# A nanobody against the sigma factor SigD

An arginine on a helix of SigD, an RNA polymerase sigma factor from Nocardiaceae, meets the starting nanobody in two ways: it lies against an aromatic ring and forms a hydrogen bond to the neighboring backbone. Nothing here was assayed; structures and binding effects alike are a model's predictions.

Target sequence: MTKLQRPDALDGLEVAARHGGAASKARLYCAVRPLAVRRARVELEPHAAELVADAVCRSVVNSVPGRAASDGSLVRLVHSTTRRLIDRTDSKSRIGLPAEIEALPERLREVLIMRLIVGLDVDDTAVVLGRTHAQVLVEQHRALATLSAVAAAAAS

Starting nanobody: QVQLVESGGGMVQPGGSLRLSCAASGFSSNIILMSWVRRAPGKGPEWVSTILLNGGVTSYADSVKGRFTISRDNAKNTLYLQMNSLKPEDTALYYCTALDIAFTDSGLVLTSYWGQGTQVTVSS

The two are predicted to dock like this:
């Protein structure tokens, strides 16, 4: 078992893009884009979210040659860039969160978004949110419990 | 359209075991998790356990940890709850649920699907 066998691993794609040509950069772009668009669709209407995702991809891919190992995980850069570009988007393009998600405490909502909507694994979620692996598991558990209680109450 | 049908309930003595099944059909790619929820006589619904469809991560309510195991057979689209060391307080109607999260033009939409439930009775 090697690190190169992890599906959708951004670290391997970053290395390839740093040393490779257009094809390697295109592969990185295609790996980043779903993360950015899914995150943006949480808060933005579809057209604006697509624009943000493309801008995130361009920014991330262009940054790769200048990155050092000490700069941290690429997934953290993807997340922070996506958040920044969402925040700069016209308020007319914003949409509300579903009531069930909006009612969650912020820490739980963040974990739910990353784990279930964006689709990051526990370790990448921990990196992105600045939490430990254990904290992500506990917060995920609480988010799921809270969602299930809200859904059950609505059904009764 | 999503349909969930529970089975496997029945009457058992304290300390006994049961295995609940939930046959799922009509799943879309937007179903992200499945859960068991129970309703005891005279009480509101209580979350029991959840399994994420991607990666199989499981979570349990404190009241059932170590006694219940949630699992899923992807090939058969069937959710299971193995219940061991059953107690009278486990007596309830057990529901299988699924959560759909979809992106729409109006934003993110969550839809919950529920089965009809299967009765579990734990008594001497």
């Amino acid at each position: 078992m090697t690190k190169l066998q992890r599906p959708d691993a951004l670290d391997g794609l970053e290395v390839a893009a740093r040393h490779g040509g257009a094809a390697s950069k295109a592969r990185l772009y295609c790996a980043v884009r779903p993360l950015a668009v899914r995150r943006a669709r949480v808060e933005l209407e579809p057209h604006a979210a697509e624009l943000v995702a493309d801008a995130v991809c361009r920014s991330v891919v262009n940054s790769v040659p200048g990155r050092a190992a000490s700069d941290g995980s690429l997934v953290r850069l993807v997340h922070s860039t996506t958040r920044r570009l969402i925040d700069r988007t016209d308020s007319k393009s914003r949409i509300g969160l579903p009531a069930e998600i909006e009612a969650l405490p912020e820490r739980l909502r963040e974990v739910l978004i990353m784990r279930l909507i964006v689709g990051l694994d526990v370790d990448d979620t921990a990196v992105v949110l600045g939490r430990t692996h254990a904290q992500v598991l506990v917060e995920q558990h609480r988010a799921l419990a809270t969602l299930s209680a809200v859904a059950a109450a609505a059904a009764s | 359209q999503v349909q969930l049908v529970e089975s496997g309930g029945g009457m058992v003595q304290p300390g006994g075991s049961l295995r609940l099944s939930c046959a799922a059909s009509g799943f879309s790619s937007n179903i992200i998790l499945m859960s068991w929820v129970r309703r005891a006589p005279g009480k509101g619904p209580e979350w029991v356990s959840t399994i994420l469809l991607n990666g199989g991560v499981t979570s349990y309510a404190d009241s059932v940890k170590g006694r219940f195991t949630i699992s899923r057979d992807n090939a058969k689209n069937t959710l299971y709850l193995q219940m061991n060391s059953l107690k009278p307080e486990d007596t309830a109607l057990y529901y299988c649920t699924a959560l759909d999260i979809a992106f729409t033009d109006s934003g993110l939409v969550l839809t919950s699907y529920w089965g009809q439930g299967t009765q579990v009775t734990v008594s001497s």

Residues are numbered sequentially along each chain, not by an antibody scheme. The arginine is target R41, and its partners are F103 and T104 in the binder's CDR3 loop. CDR1 and CDR2 reach target L116, while the framework rests along the target helix running from H141 to A155. Each design makes one or more swaps in the parent, the best nanobody so far, and is compared with it.

## 1. Position 108

Swapping L to I at position 108, in CDR3, improves predicted binding. The leucine lies against target P98 and I117; isoleucine keeps these contacts and also reaches V42. Binder L110 additionally meets target E100. The two side chains are isomers, so the gain probably reflects shape, with a branch nearer the backbone suiting this nonpolar patch. This design becomes the parent.

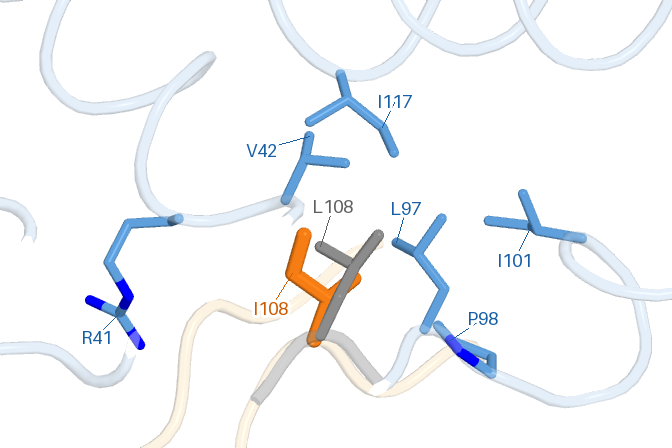
L to I at position 108 near target V42, P98 and I117, with the old side chain gray, the new one orange and target residues blue. Each close-up shows one of several predicted models, with close polar atoms joined by dashes; only those that persist from model to model count as bonds in the text.

## 2. Position 103

With F to D at position 103, also in CDR3, the modelled interface deteriorates sharply. Phenylalanine rests on target R38, R41 and I117. Aspartate forms a salt bridge with R41 but loses R38 and I117. The charge pair apparently cannot replace the ring's broad surface, even with a new contact between binder W114 and target A151.

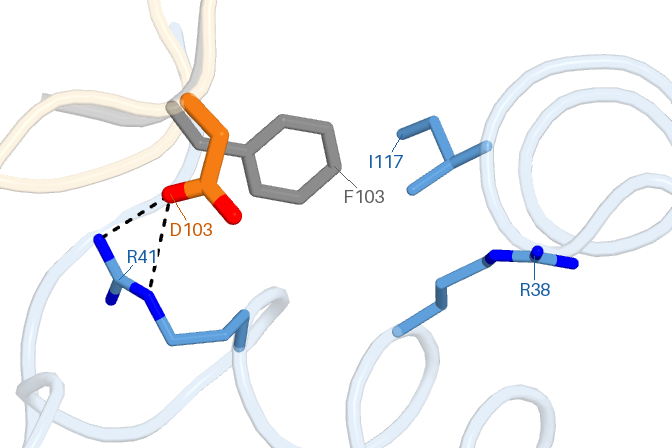
F to D at position 103, with target R38, R41 and I117.

## 3. Position 103

The design carrying F to W at position 103 is predicted to bind far worse. Tryptophan retains target R41 and I117 but gives up R38. Aromatic character alone seems insufficient, perhaps because the larger indole cannot sit as the phenyl ring does.

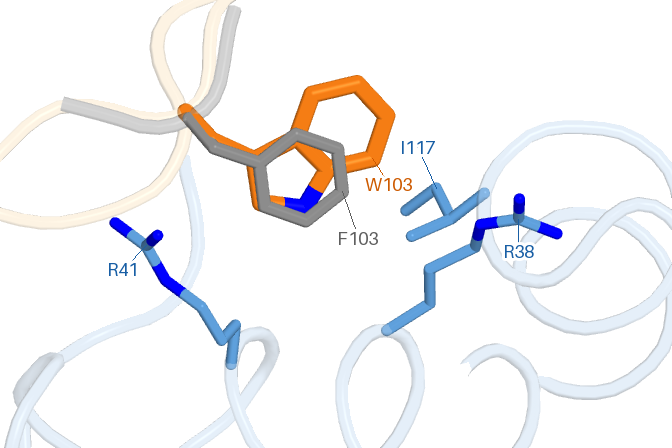
F to W at position 103, beside target R38, R41 and I117.

## 4. Position 103

Predicted binding is greatly reduced by F to T at position 103. Of the ring's target partners, threonine keeps only R41, and binder I108 also parts from target V42. Binder S59 and D105 pick up target H141 and P46, respectively, but these contacts do not appear to compensate for so short a side chain.

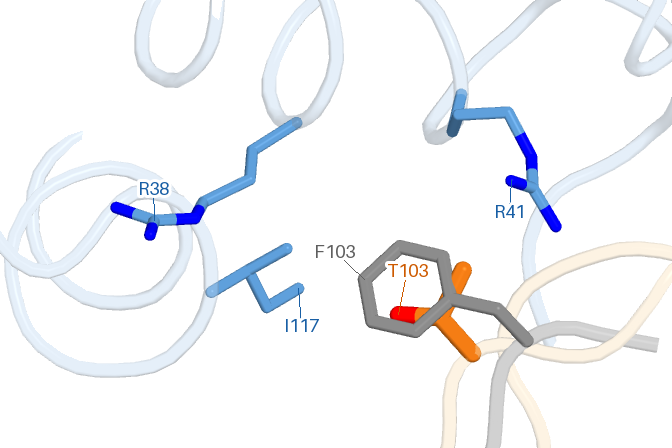
F to T at position 103, near target R38, R41 and I117.

## 5. Position 108

The swap of I to M at position 108 is computed to be unfavorable. Methionine still meets target P98 and I117 but, like the original leucine, misses V42. This supports the inference that reaching V42 is part of isoleucine's advantage.

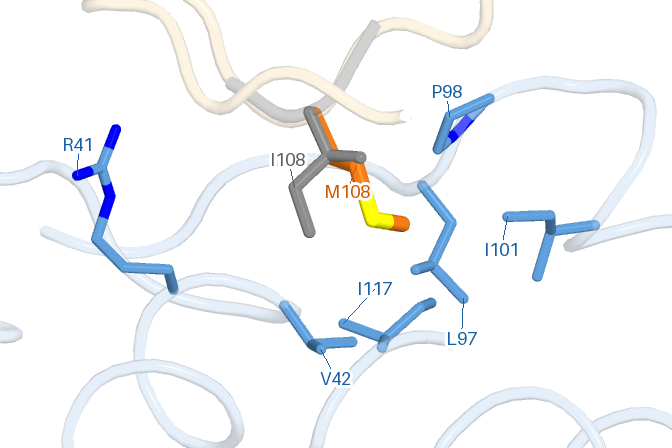
I to M at position 108, with target V42, P98 and I117.

## 6. Position 108

Changing I to E at position 108 severely reduces predicted binding. Isoleucine sits among target V42, P98 and I117, whereas the glutamate design cannot be placed reliably, so its contacts are unknown. The cost of burying a charge among nonpolar groups is a plausible cause.

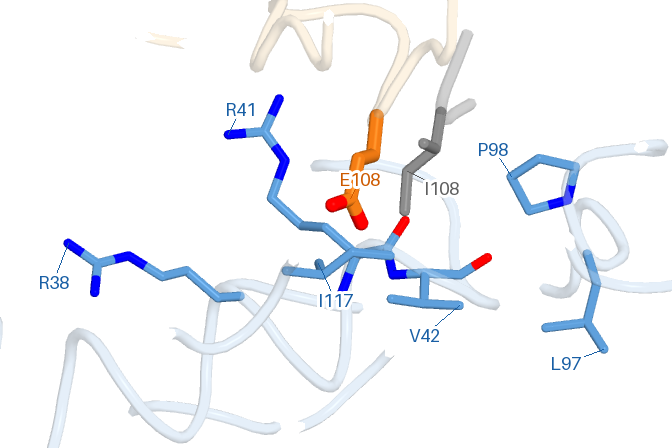
I to E at position 108, beside target V42, P98 and I117.

## 7. Positions 29 and 103

This design combines S to K at position 29, in CDR1, with F to Y at position 103, and is predicted to bind much worse. The serine only grazes target M1, and lysine finds no lasting partner. Tyrosine keeps target R41 but loses R38 and I117. Its hydroxyl may displace the ring, although the effects of the two swaps cannot be separated.

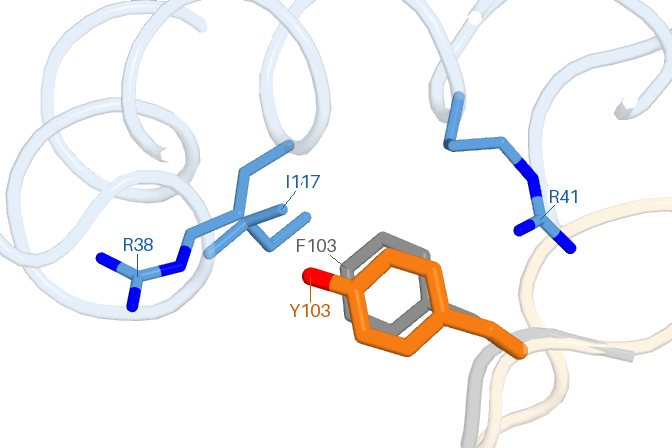
F to Y at position 103, with target R38, R41 and I117.

## 8. Position 99

After L to I at position 99, in CDR3, predicted binding is essentially unchanged. Leucine brushes target L147, and isoleucine settles more fully against it. The closer contact brings no clear benefit, and the parent keeps L99.

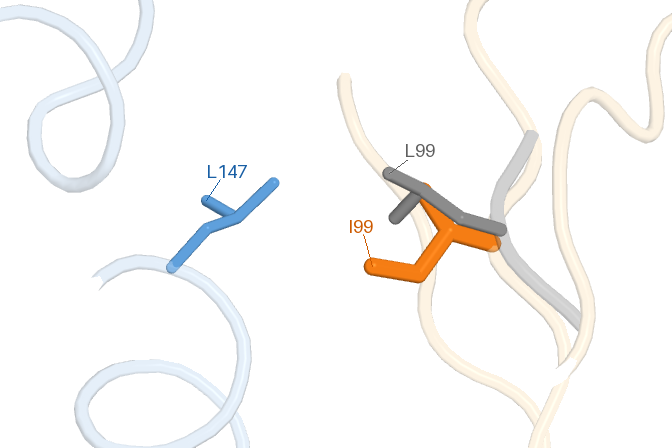
L to I at position 99, next to target L147.

## 9. Position 55

With G to D at position 55, in CDR2, the modelled interface improves. Glycine has no persistent contact with the target, while aspartate forms a salt bridge with target R115. Unlike aspartate at position 103, it adds a charge pair without sacrificing a ring's packing, which probably explains the different outcome. The new parent carries D55 and I108.

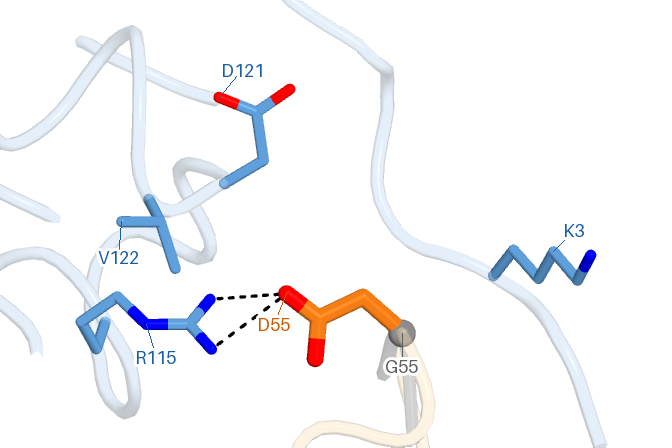
G to D at position 55, near target R115, D121 and V122.

## 10. Positions 103 and 110

Together, F to L at position 103 and L to H at position 110 are computed to be strongly unfavorable. Leucine at 103 holds target R38 and R41 but not I117. Histidine at 110 stays against target E100 and hydrogen-bonds to it, yet loses target P98 and I101. Both CDR3 swaps surrender nonpolar contacts, and either or both could be responsible.

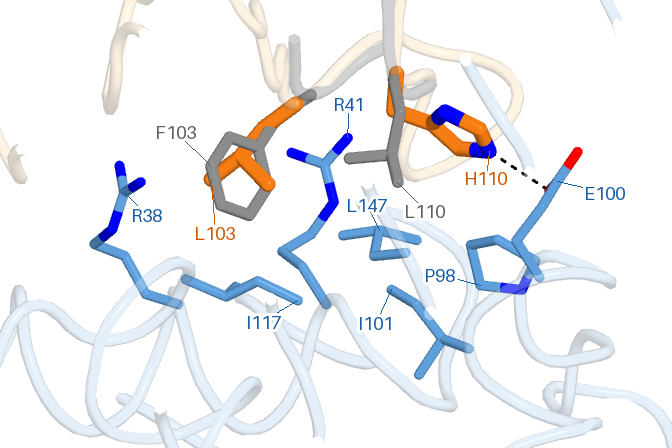
F to L at position 103 and L to H at position 110, with target R38, R41, P98, E100, I101 and I117.

## 11. Position 103

Swapping F to Q at position 103 reduces predicted binding. Glutamine hydrogen-bonds to the backbone of target R38, lies against R41 and bonds to it through its own backbone. Contact with target I117 is lost. The polar bonds may recover part of what the ring supplies, since the loss is milder than with aspartate or threonine.

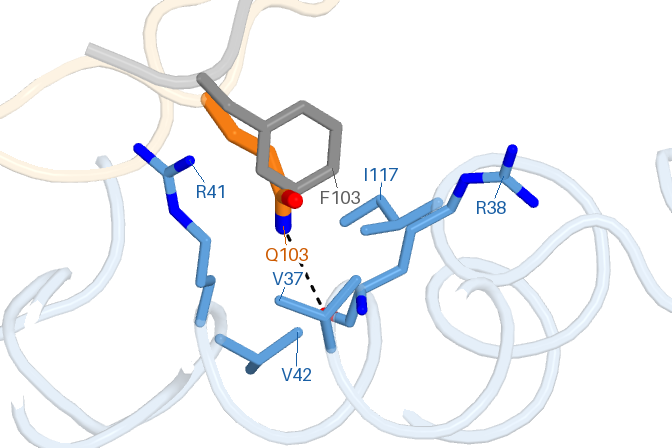
F to Q at position 103, among target R38, R41 and I117.

## 12. Position 106

The CDR3 swap of S to G at position 106 leaves predicted binding about the same. Both residues merely skim target I95, suggesting that the serine side chain contributes little. The parent retains S106.

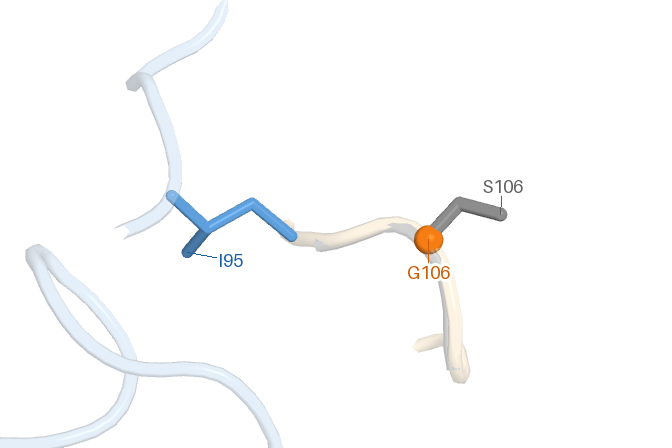
S to G at position 106, beside target I95.

## 13. Position 103

The modelled interface deteriorates greatly with F to G at position 103. Glycine loses target R38 and I117 and scarcely reaches R41. Binder I101 comes against target I117, but this does not seem to make up for the missing ring. Glycine may also loosen the loop.

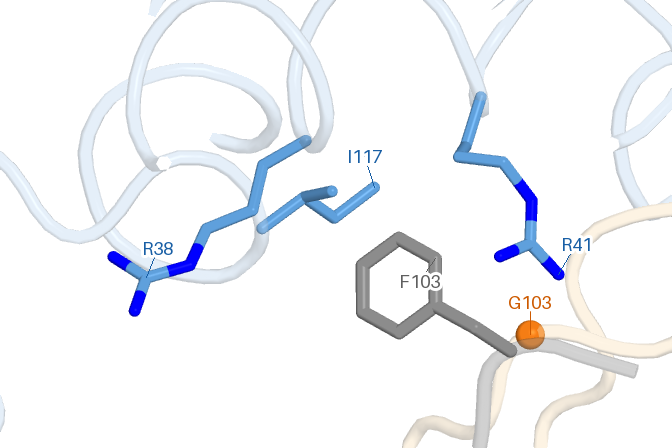
F to G at position 103, with target R38, R41 and I117.

## 14. Position 55

With D to I at position 55, the nanobody is predicted to bind far worse. The salt bridge to target R115 gives way to a glancing touch, although binder L99 gains contact with target L147. Taken with the glycine comparison, this suggests that the position rewards negative charge more than bulk.

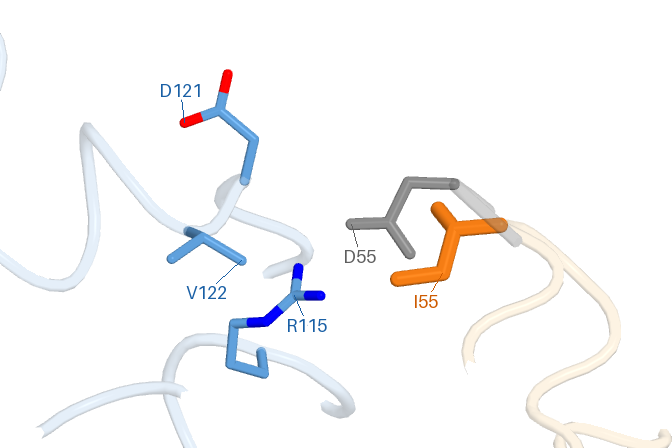
D to I at position 55, near target R115, D121 and V122.

## 15. Position 52

Predicted binding is roughly unchanged by L to W at position 52, in CDR2. In the parent, leucine contacts target L116; tryptophan extends to R115, Q140 and L144 as well. Binder N54 and D55 gain hydrogen bonds to the target backbone at G119 and V122, respectively, and D55 meets target D121, while binder W47 loses target A145. The contacts do not explain why these additions bring no advantage. The parent keeps L52.

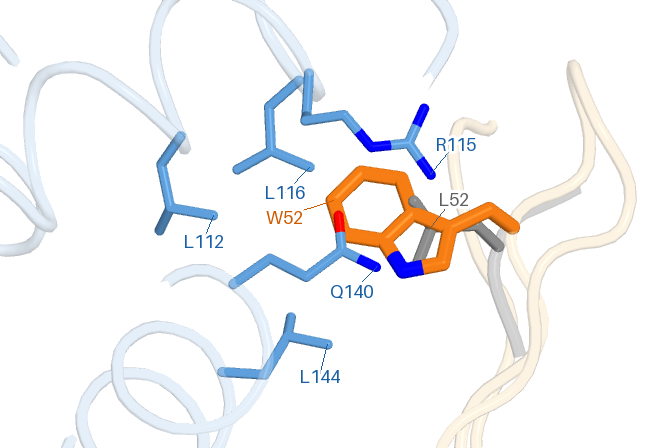
L to W at position 52, with target R115, L116, Q140 and L144.

## 16. Positions 52 and 101

Pairing L to I at position 52 with I to L at position 101, in CDR3, improves predicted binding. Isoleucine at 52 keeps target L116 and adds R115 and Q140. Binder residue 101, against target L116 in the parent, now meets I117, and binder N54 gains a hydrogen bond to the backbone of target G119. A better fit of shapes is a likely reason, but neither swap is tested alone, so the credit belongs to the pair. Both are kept.

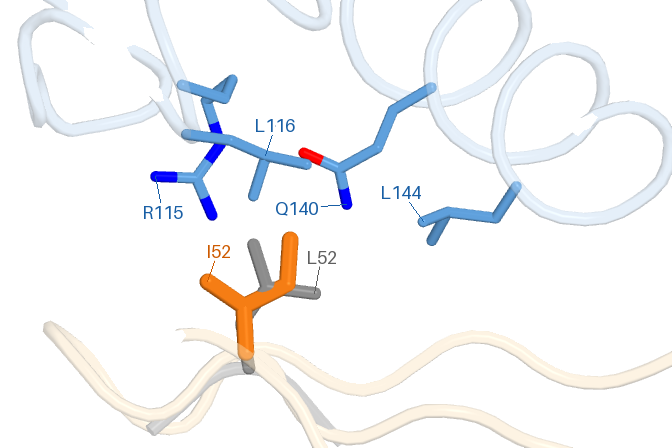
L to I at position 52, beside target R115, L116, Q140 and L144.

## What SigD wants from a binder

Design 16 is the best overall. It differs from the start by I52, D55, L101 and I108, is predicted to bind far better, and has a confidently modelled interface.

Final nanobody: QVQLVESGGGMVQPGGSLRLSCAASGFSSNIILMSWVRRAPGKGPEWVSTIILNDGVTSYADSVKGRFTISRDNAKNTLYLQMNSLKPEDTALYYCTALDLAFTDSGIVLTSYWGQGTQVTVSS

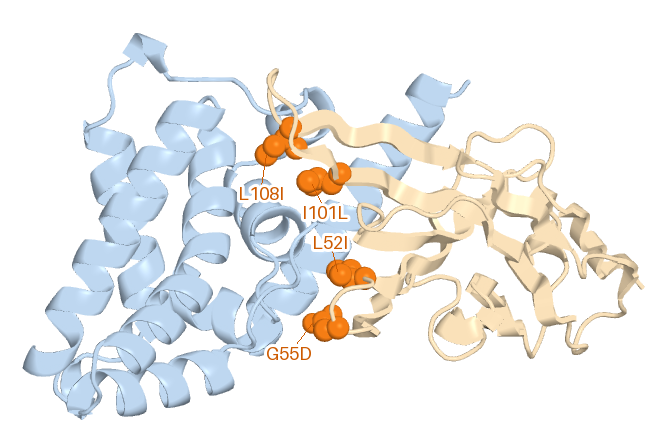
The whole final complex, with the target pale blue, the binder pale orange and the side chains that differ from the start as orange spheres.

In CDR3, the predictions favor phenylalanine at 103, spanning target R38, R41 and I117; every design that replaces it fares worse. They favor isoleucine at 108, against target V42, P98 and I117. Leucine at 110 covers target P98, E100 and I101, though its own contribution is not isolated. In CDR2, they favor aspartate at 55 opposite target R115, and isoleucine at 52 when paired with leucine at 101.

The rest of the modelled interface is not varied. Binder I32 and L33 lie on target L116, binder T50 on target L144, and binder V57 on target V122. Framework residues P45, W47, Y60 and W114 line the target helix from H141 to A155.

The predictions argue against smaller, polar or bulkier replacements at binder position 103, methionine or a negative charge at 108, and a nonpolar substitute for the aspartate at 55. Extra contacts alone, as with tryptophan at 52 or isoleucine at 99, need not help. The favored binder fits the nonpolar surface closely and adds a complementary charge where no packing has to be given up.